Designing a minibinder against thioredoxin-dependent peroxiredoxin

The target is a thioredoxin-dependent peroxiredoxin from Acidobacteriota.

Target sequence: MKVFMTVLLISGLFSFNIYAKSAKKGDPIPNFKVQADNGEFIELSKFKGKWVILYFYPKDDTSGCTKEAITFSELKKEFEKVNAIVFGINKDNLESHRKFKKKHNITIPLLYDKTGEVSKFFGVKSLFGMCRRDTILINPEGKIEKIYRSVNPEGNPKEILEYIKKKSKGE

Starting binder sequence: QEELSRPEFLEQVRDILFSIYDEAEKRGEDVEKVEEVMELVERLAKEGNREAVKKVFEAFLENF

Predicted complex (target, then binder):
């Protein structure tokens, strides 16, 4: 009798602890439903067949964040050529995102991590409501391919594009 | 006081604390002290007490 109850408790703890471990290469992503600047919800696990670039950035309308968003926007067609889609994400609300996009003509979707659950899953540190500048590359199988921590805002977009190009060539 | 109310103040505190955390983690060192400081300054900032954020942060840096 006691052995049966012990097995049930262990099984419950195992299932509950799946999200306690740090996200790493090869892990499937949960189907996060995250609201975009246009008001629509994006299901992050529903882009199988495409590379997904999820770039976390601290705050809308700051110099580094502006350069990063502009660089990704300028490279949008190059990412499309390699079957990749780009999302920016932080904890600023939809009104902030819309103003930021309009002011700087940013063309990539910006996501609202309202509860912080997406940043927490990927181990993206946050302080004062501002995320660390980390980029998550998700492969066409819906699994984490690579996590870039504390990235350079001007250099990271090109770095990711070159990585995808090499993987597409089998390098 | 005017310096403390600028958005650059909290951004600078964040960037330095993240850098310290990242270096400690990379070296396999204990990150509990920096995590405790991050939690404390987060609470103080939410209370609007940026003077205390500055004092806690500076004290941590002096003992770092």
């Amino acid at each position: 009798m006691k052995v049966f109850m012990t097995v049930l408790l262990i099984s419950g703890l195992f299932s509950f602890n799946i999200y306690a471990k740090s996200a790493k290469k090869g892990d499937p992503i949960p189907n996060f439903k995250v609201q975009a600047d246009n008001g629509e919800f994006i299901e992050l696990s529903k882009f199988k067949g495409k590379w997904v670039i999820l770039y976390f950035y601290p705050k809308d309308d700051t110099s580094g964040c502006t350069k990063e968003a502009i660089t990704f926007s300028e490279l949008k067609k190059e990412f499309e050529k390699v079957n990749a889609i780009v999302f920016g994400i932080n904890k600023d609300n939809l009104e902030s995102h819309r103003k930021f996009k309009k002011k700087h003509n940013i063309t990539i979707p910006l996501l609202y991590d309202k509860t912080g659950e997406v940043s927490k899953f990927f181990g993206v540190k946050s302080l004062f409501g501002m995320c660390r500048r980390d980029t998550i590359l998700i492969n066409p199988e819906g699994k984490i391919e690579k996590i870039y921590r504390s990235v350079n805002p001007e250099g990271n977009p090109k770095e990711i594009l070159e990585y995808i190009k090499k993987k597409s060539k089998g390098e | 006081q005017e310096e403390l109310s600028r958005p650059e103040f909290l951004e600078q505190v964040r960037d330095i604390l993240f850098s310290i955390y990242d270096e400690a983690e990379k070296r396999g060192e204990d990150v509990e002290k920096v995590e405790e400081v991050m939690e404390l300054v987060e609470r103080l900032a939410k209370e609007g007490n940026r003077e205390a954020v500055k004092k806690v942060f500076e004290a941590f840096l002096e003992n770092f």

Every structure and outcome here comes from a computer model of the interface, and none has been measured in a laboratory.

1. What does Arg14Lys, in the binder's first helix, do to the starting design? Predicted affinity increases greatly. Arginine lies against the target's Pro58, Leu127, Phe128 and Met130; lysine keeps all but Pro58, and binder Glu35 gains a salt bridge to target Lys125. This nonpolar patch may tolerate a slimmer charged group more easily. The design becomes the parent.

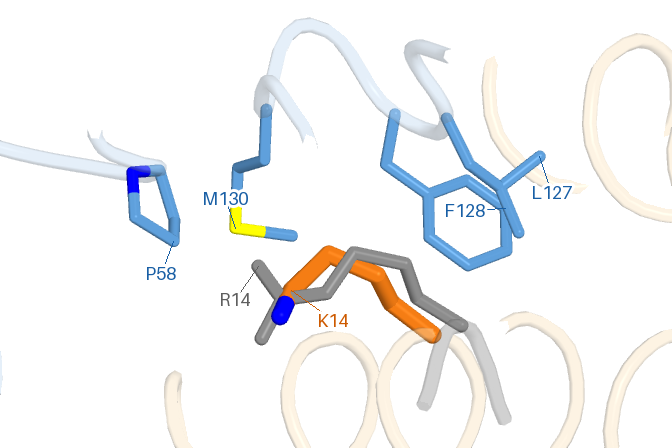
Arg14Lys beside target Pro58, Leu127, Phe128 and Met130, with the old side chain gray, the new one orange and target residues blue. Here and below, any dashes link polar atoms that lie close in one sampled model; some don't hold up in repeat predictions, and the text doesn't count them.

2. How does Ser19Ala, in the same helix, compare with the parent? It brings a large decrease in predicted affinity. Neither residue touches the target steadily, yet the binder shifts and its Tyr21 loses a hydrogen bond to target Lys125. The contacts do not explain the shift. Ser19 stays.

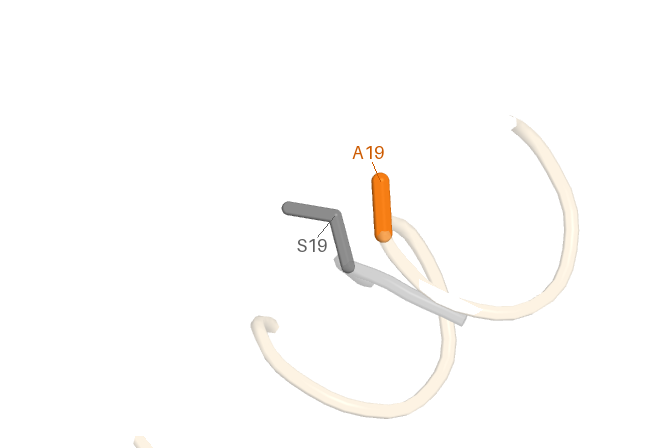
Ser19Ala, with the old binder overlaid on the new pose and no target residue near enough to draw.

3. What follows from Asp22Thr, further along the first helix? Predicted affinity decreases sharply. Aspartate forms a salt bridge with target Arg132 and a hydrogen bond with Ser150, whereas the threonine design has no reliable placement. This parent may depend on the charge pair, and it is kept.

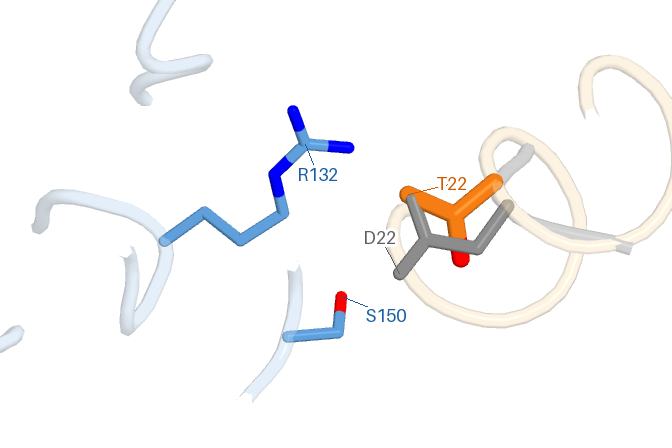
Asp22Thr overlaid on the parent's pose, with target Arg132 and Ser150.

4. What if Glu11Val in the first helix joins Val41Thr and Glu42Asp in the second? Predicted affinity increases. Positions 11 and 41 still touch target Met130 and Phe128, respectively. Asp42 keeps the contact with Leu127 and the hydrogen bond to Phe128's backbone, but no longer packs against Phe128. Binder Tyr21 loses its hydrogen bond to Lys125. Valine plausibly suits a methionine neighbor better than glutamate does, though no replacement can be credited alone. All three enter the parent.

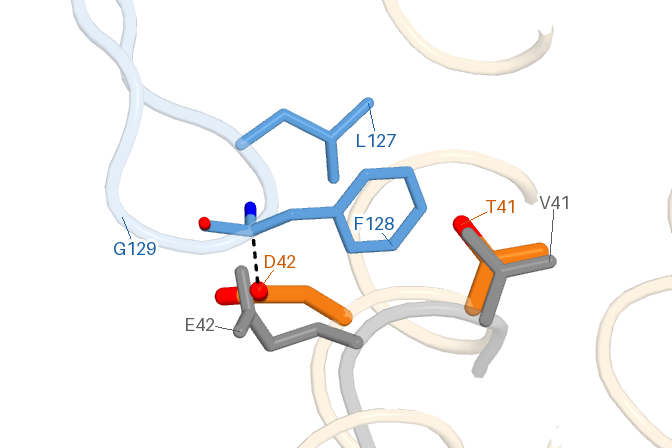
Glu42Asp and Val41Thr near target Leu127, Phe128 and Gly129.

5. How does Asp22Thr fare in this new parent? Again, predicted affinity decreases greatly. Aspartate still engages target Arg132 and Ser150, and with threonine the model cannot place the binder confidently. Asp22 is retained.

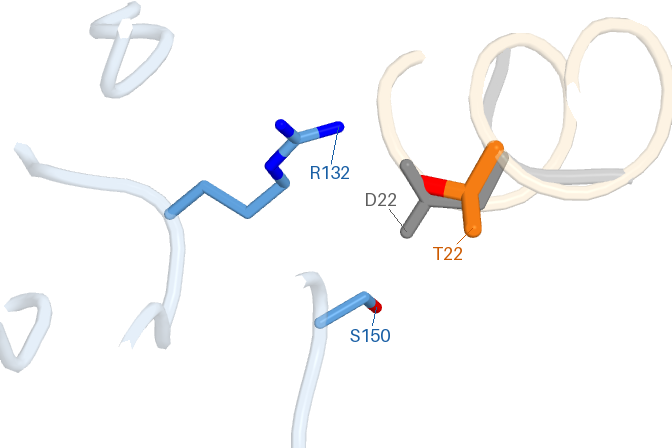
Asp22Thr superimposed on the parent's pose beside target Arg132 and Ser150.

6. What is the effect of Met38Ile in the second helix? A steep decrease in predicted affinity results. Both side chains rest on target Leu127, but binder Glu25 loses a salt bridge with Arg132. Branched isoleucine may fit less easily than flexible methionine and disturb the way the helices sit. Met38 remains.

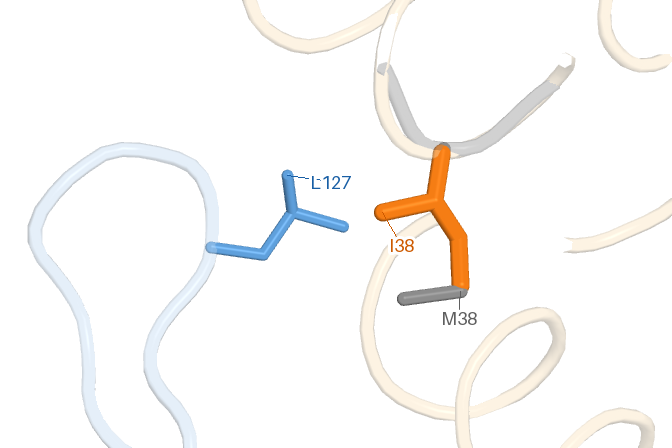
Met38Ile and target Leu127, with the old binder overlaid on the new pose.

7. What happens with Leu17Gln, Asp22His and Glu25Arg, all in the first helix? Predicted affinity decreases substantially. In the parent, Leu17 touches target Leu127, and both acids pair with Arg132; the new design finds no dependable pose. A more polar neighbor for Leu127 and a positive charge near Arg132 could each hurt, but their effects cannot be separated. None is kept.

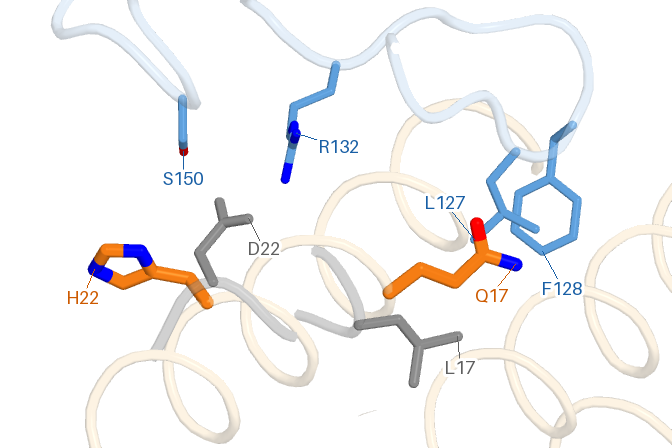
Asp22His and Leu17Gln on the parent's pose, with target Leu127, Phe128, Arg132 and Ser150.

8. What does Ala45Ile do in the second helix? It greatly decreases predicted affinity. Alanine's methyl group sits against target Phe128, while isoleucine leaves the binder's placement uncertain. A bulky group branching so near the backbone probably crowds the ring. The parent keeps alanine.

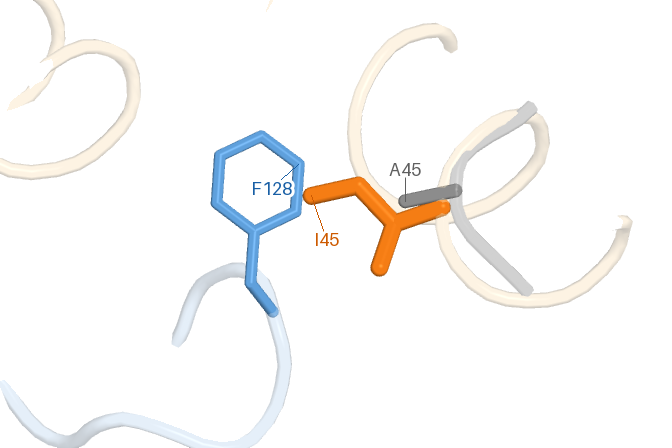
Ala45Ile laid onto the parent's pose next to target Phe128.

9. How do Leu10Arg, Phe18Tyr and Tyr21Lys perform together in the first helix? The decrease in predicted affinity is large. In the parent, Leu10 touches target Phe128, Tyr21 touches Lys125, and Phe18 spans Lys125, Ser126, Leu127 and Arg132. The binder now adopts another pose, in which none of these positions makes steady contact. Added charge and polarity likely spoil this packing face, though the individual effects are unknown. The design is dropped.

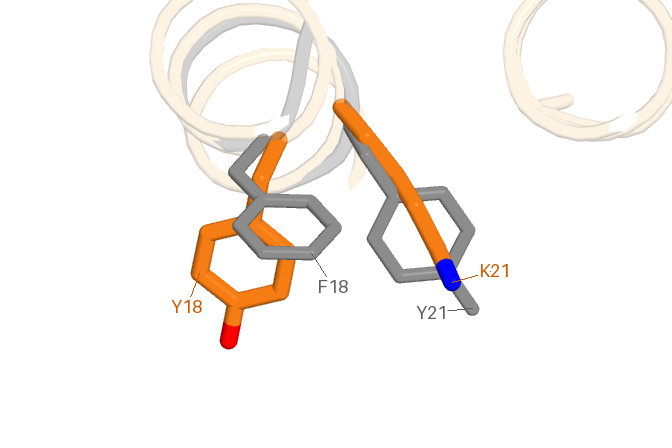
Phe18Tyr and Tyr21Lys, with the old binder overlaid on the new pose and no target residue within drawing range.

10. What comes of Val13Ala in the first helix with Asp42Asn and Ala45Ser in the second? Predicted affinity decreases by a wide margin. Ala13 only grazes target Phe128, which valine packs against. Asn42 and Ser45 preserve their predecessors' contacts around Leu127 and Phe128, but binder Glu25 loses its salt bridge to Arg132. Less nonpolar cover for Phe128 is one possible cause. The parent stands.

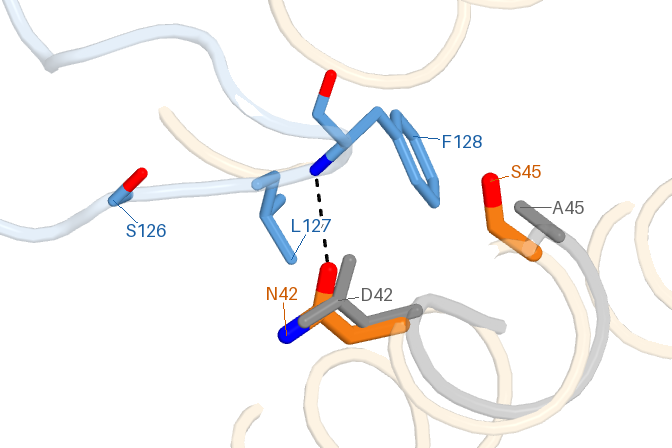
Asp42Asn and Ala45Ser beside target Ser126, Leu127 and Phe128.

11. What about Phe18Asn and Tyr21Ile, combined with Val53Ala in the third helix? Predicted affinity decreases heavily, and no convincing pose emerges. The parent's two aromatic rings both lie against target Lys125, with Phe18 also reaching Ser126, Leu127 and Arg132, while Val53 merely brushes Phe128. Losing the rings seems the likelier cause, although this design cannot establish that. It is set aside.

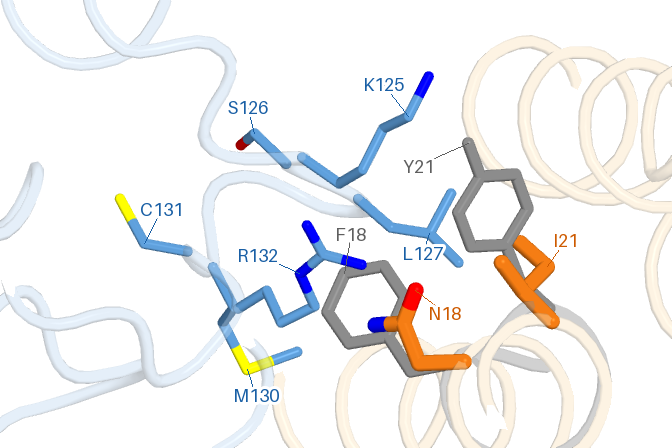
Phe18Asn and Tyr21Ile on the parent's pose, with target Lys125, Ser126, Leu127 and Met130 through Arg132.

12. How does Lys14Met change the parent? Predicted affinity increases. Methionine keeps lysine's contacts with target Leu127, Phe128 and Met130 and adds Pro58. Binder Pro7 now meets Lys59, and Glu8 touches Thr62 and hydrogen-bonds to Ser63's backbone. Meanwhile, binder Leu17 leaves Leu127, and the salt bridges from Glu25 and Glu35 disappear. Removing a charge from this nonpolar patch may outweigh those losses. This design is the new parent.

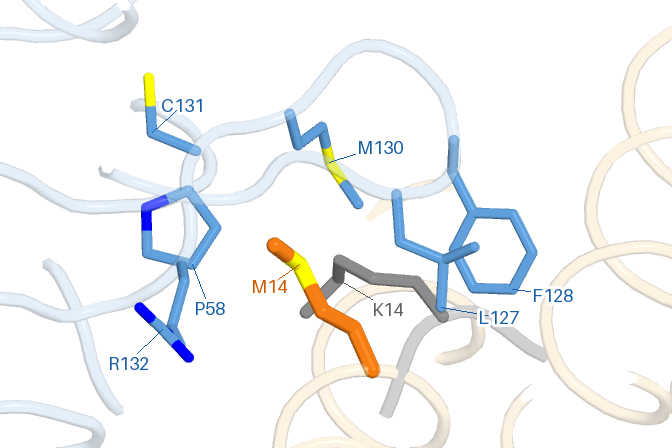
Lys14Met among target Pro58, Leu127, Phe128, Met130, Cys131 and Arg132.

13. With Met14 in place, what does Asp22Thr do? Predicted affinity is essentially unchanged. Threonine gives up the salt bridge but hydrogen-bonds to target Arg132 and Ser150 and packs against Arg149 and Ser150. Binder Phe18 gains a backbone hydrogen bond to Ser150, while Glu8 loses its Thr62 contact and a hydrogen bond to Ser63. Met14 apparently makes the charge at position 22 dispensable, so the same replacement can fare differently in different parents. Asp22 stays.

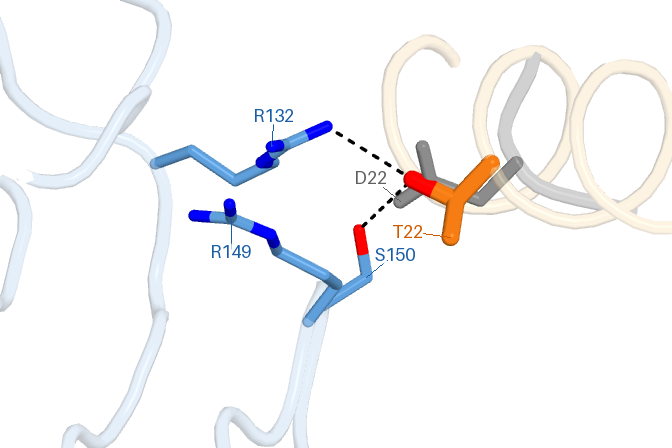
Asp22Thr with target Arg132, Arg149 and Ser150.

14. What is the result of Met14Ser? Predicted affinity holds about level. Of methionine's partners, target Pro58, Leu127, Phe128 and Met130, serine retains only Phe128, but binder Leu17 returns to Leu127 and may compensate. Being uncharged seems to matter more at position 14 than being large. Met14 is carried forward.

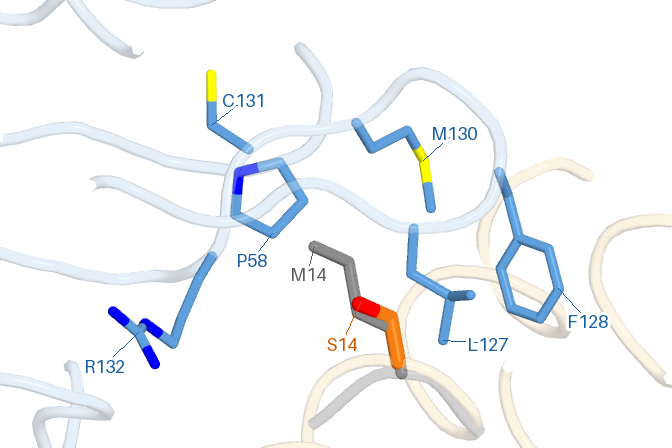
Met14Ser near target Pro58, Leu127, Phe128, Met130, Cys131 and Arg132.

15. How does Phe18Asn behave on its own? Predicted affinity decreases greatly. Asparagine still touches target Arg132 but loses the ring's contacts with Lys125, Ser126 and Leu127. Binder Glu8 also loses a hydrogen bond to Ser63, though Pro7 gains contact with Thr62. A small amide probably cannot cover this loop as a broad nonpolar ring does. Phe18 is kept.

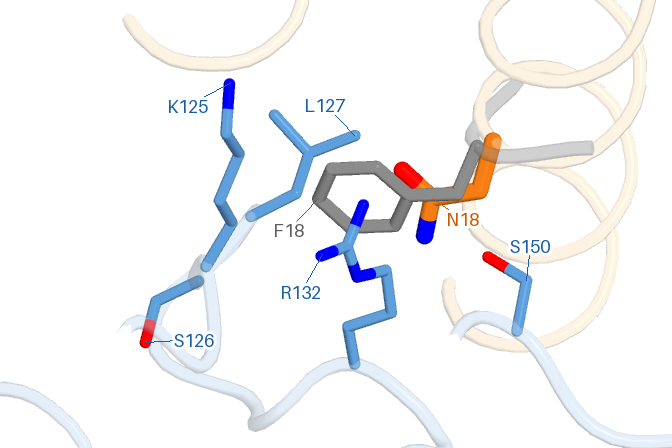
Phe18Asn beside target Lys125, Ser126, Leu127, Arg132 and Ser150.

16. What do Glu8Ser, Tyr21Met and Ala45Lys do together? They decrease predicted affinity. Glu8 packs against target Thr62 and Ser63 and hydrogen-bonds to the latter, whereas serine scarcely reaches Thr62. Met21 and Lys45 still touch Lys125 and Phe128, respectively. The shorter reach at position 8 may be costly, but the other replacements could contribute. The parent is unchanged.

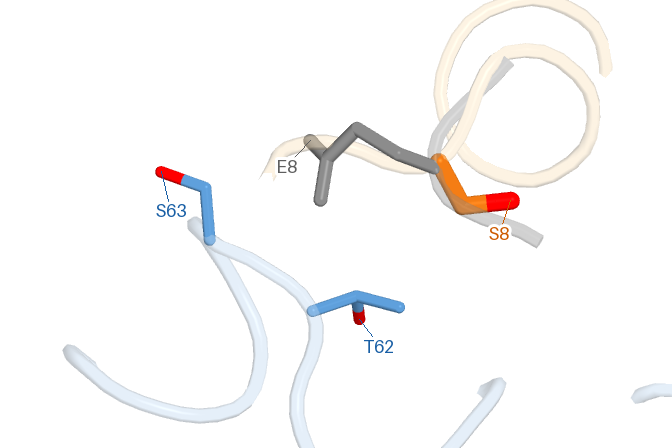
Glu8Ser with target Thr62 and Ser63.

The best design overall is design 12, which differs from the start by Glu11Val, Arg14Met, Val41Thr and Glu42Asp. Its predicted affinity is far higher than the starting design's, and its interface is modelled with confidence.

Final binder sequence: QEELSRPEFLVQVMDILFSIYDEAEKRGEDVEKVEEVMELTDRLAKEGNREAVKKVFEAFLENF

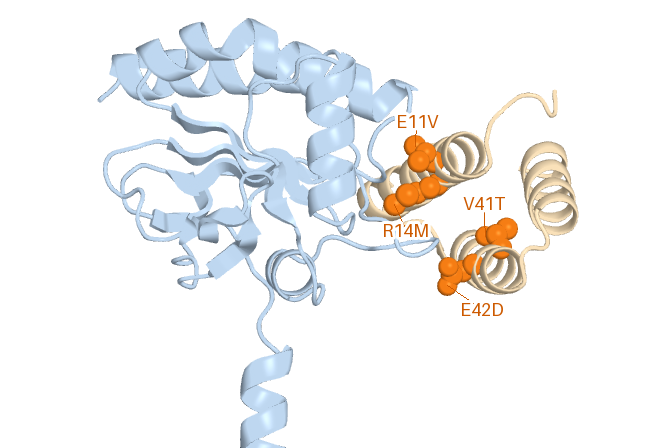
The final complex, with the target pale blue, the binder pale orange and side chains that differ from the start as orange spheres.

The predictions favor a binder that surrounds the target's Leu127, Phe128 and Met130 with mostly nonpolar side chains. Binder Leu10, Val13, Thr41 and Ala45 flank Phe128, Val11 covers Met130, and Met38 rests on Leu127. Position 14 does best uncharged, as methionine or serine, and position 18 favors phenylalanine, with Tyr21 nearby on target Lys125.

Around that core, the favored design has acids facing polar partners: binder Glu8 with target Ser63, Asp15 with Arg133, Asp42 with the backbone of Phe128, and Asp22 with Arg132 and Ser150. Threonine matches aspartate at position 22 only in the parent carrying Met14. The predictions argue against arginine at binder position 14, asparagine at 18, isoleucine at 38 or 45, and alanine at 19, even though that last position makes no steady contact with the target.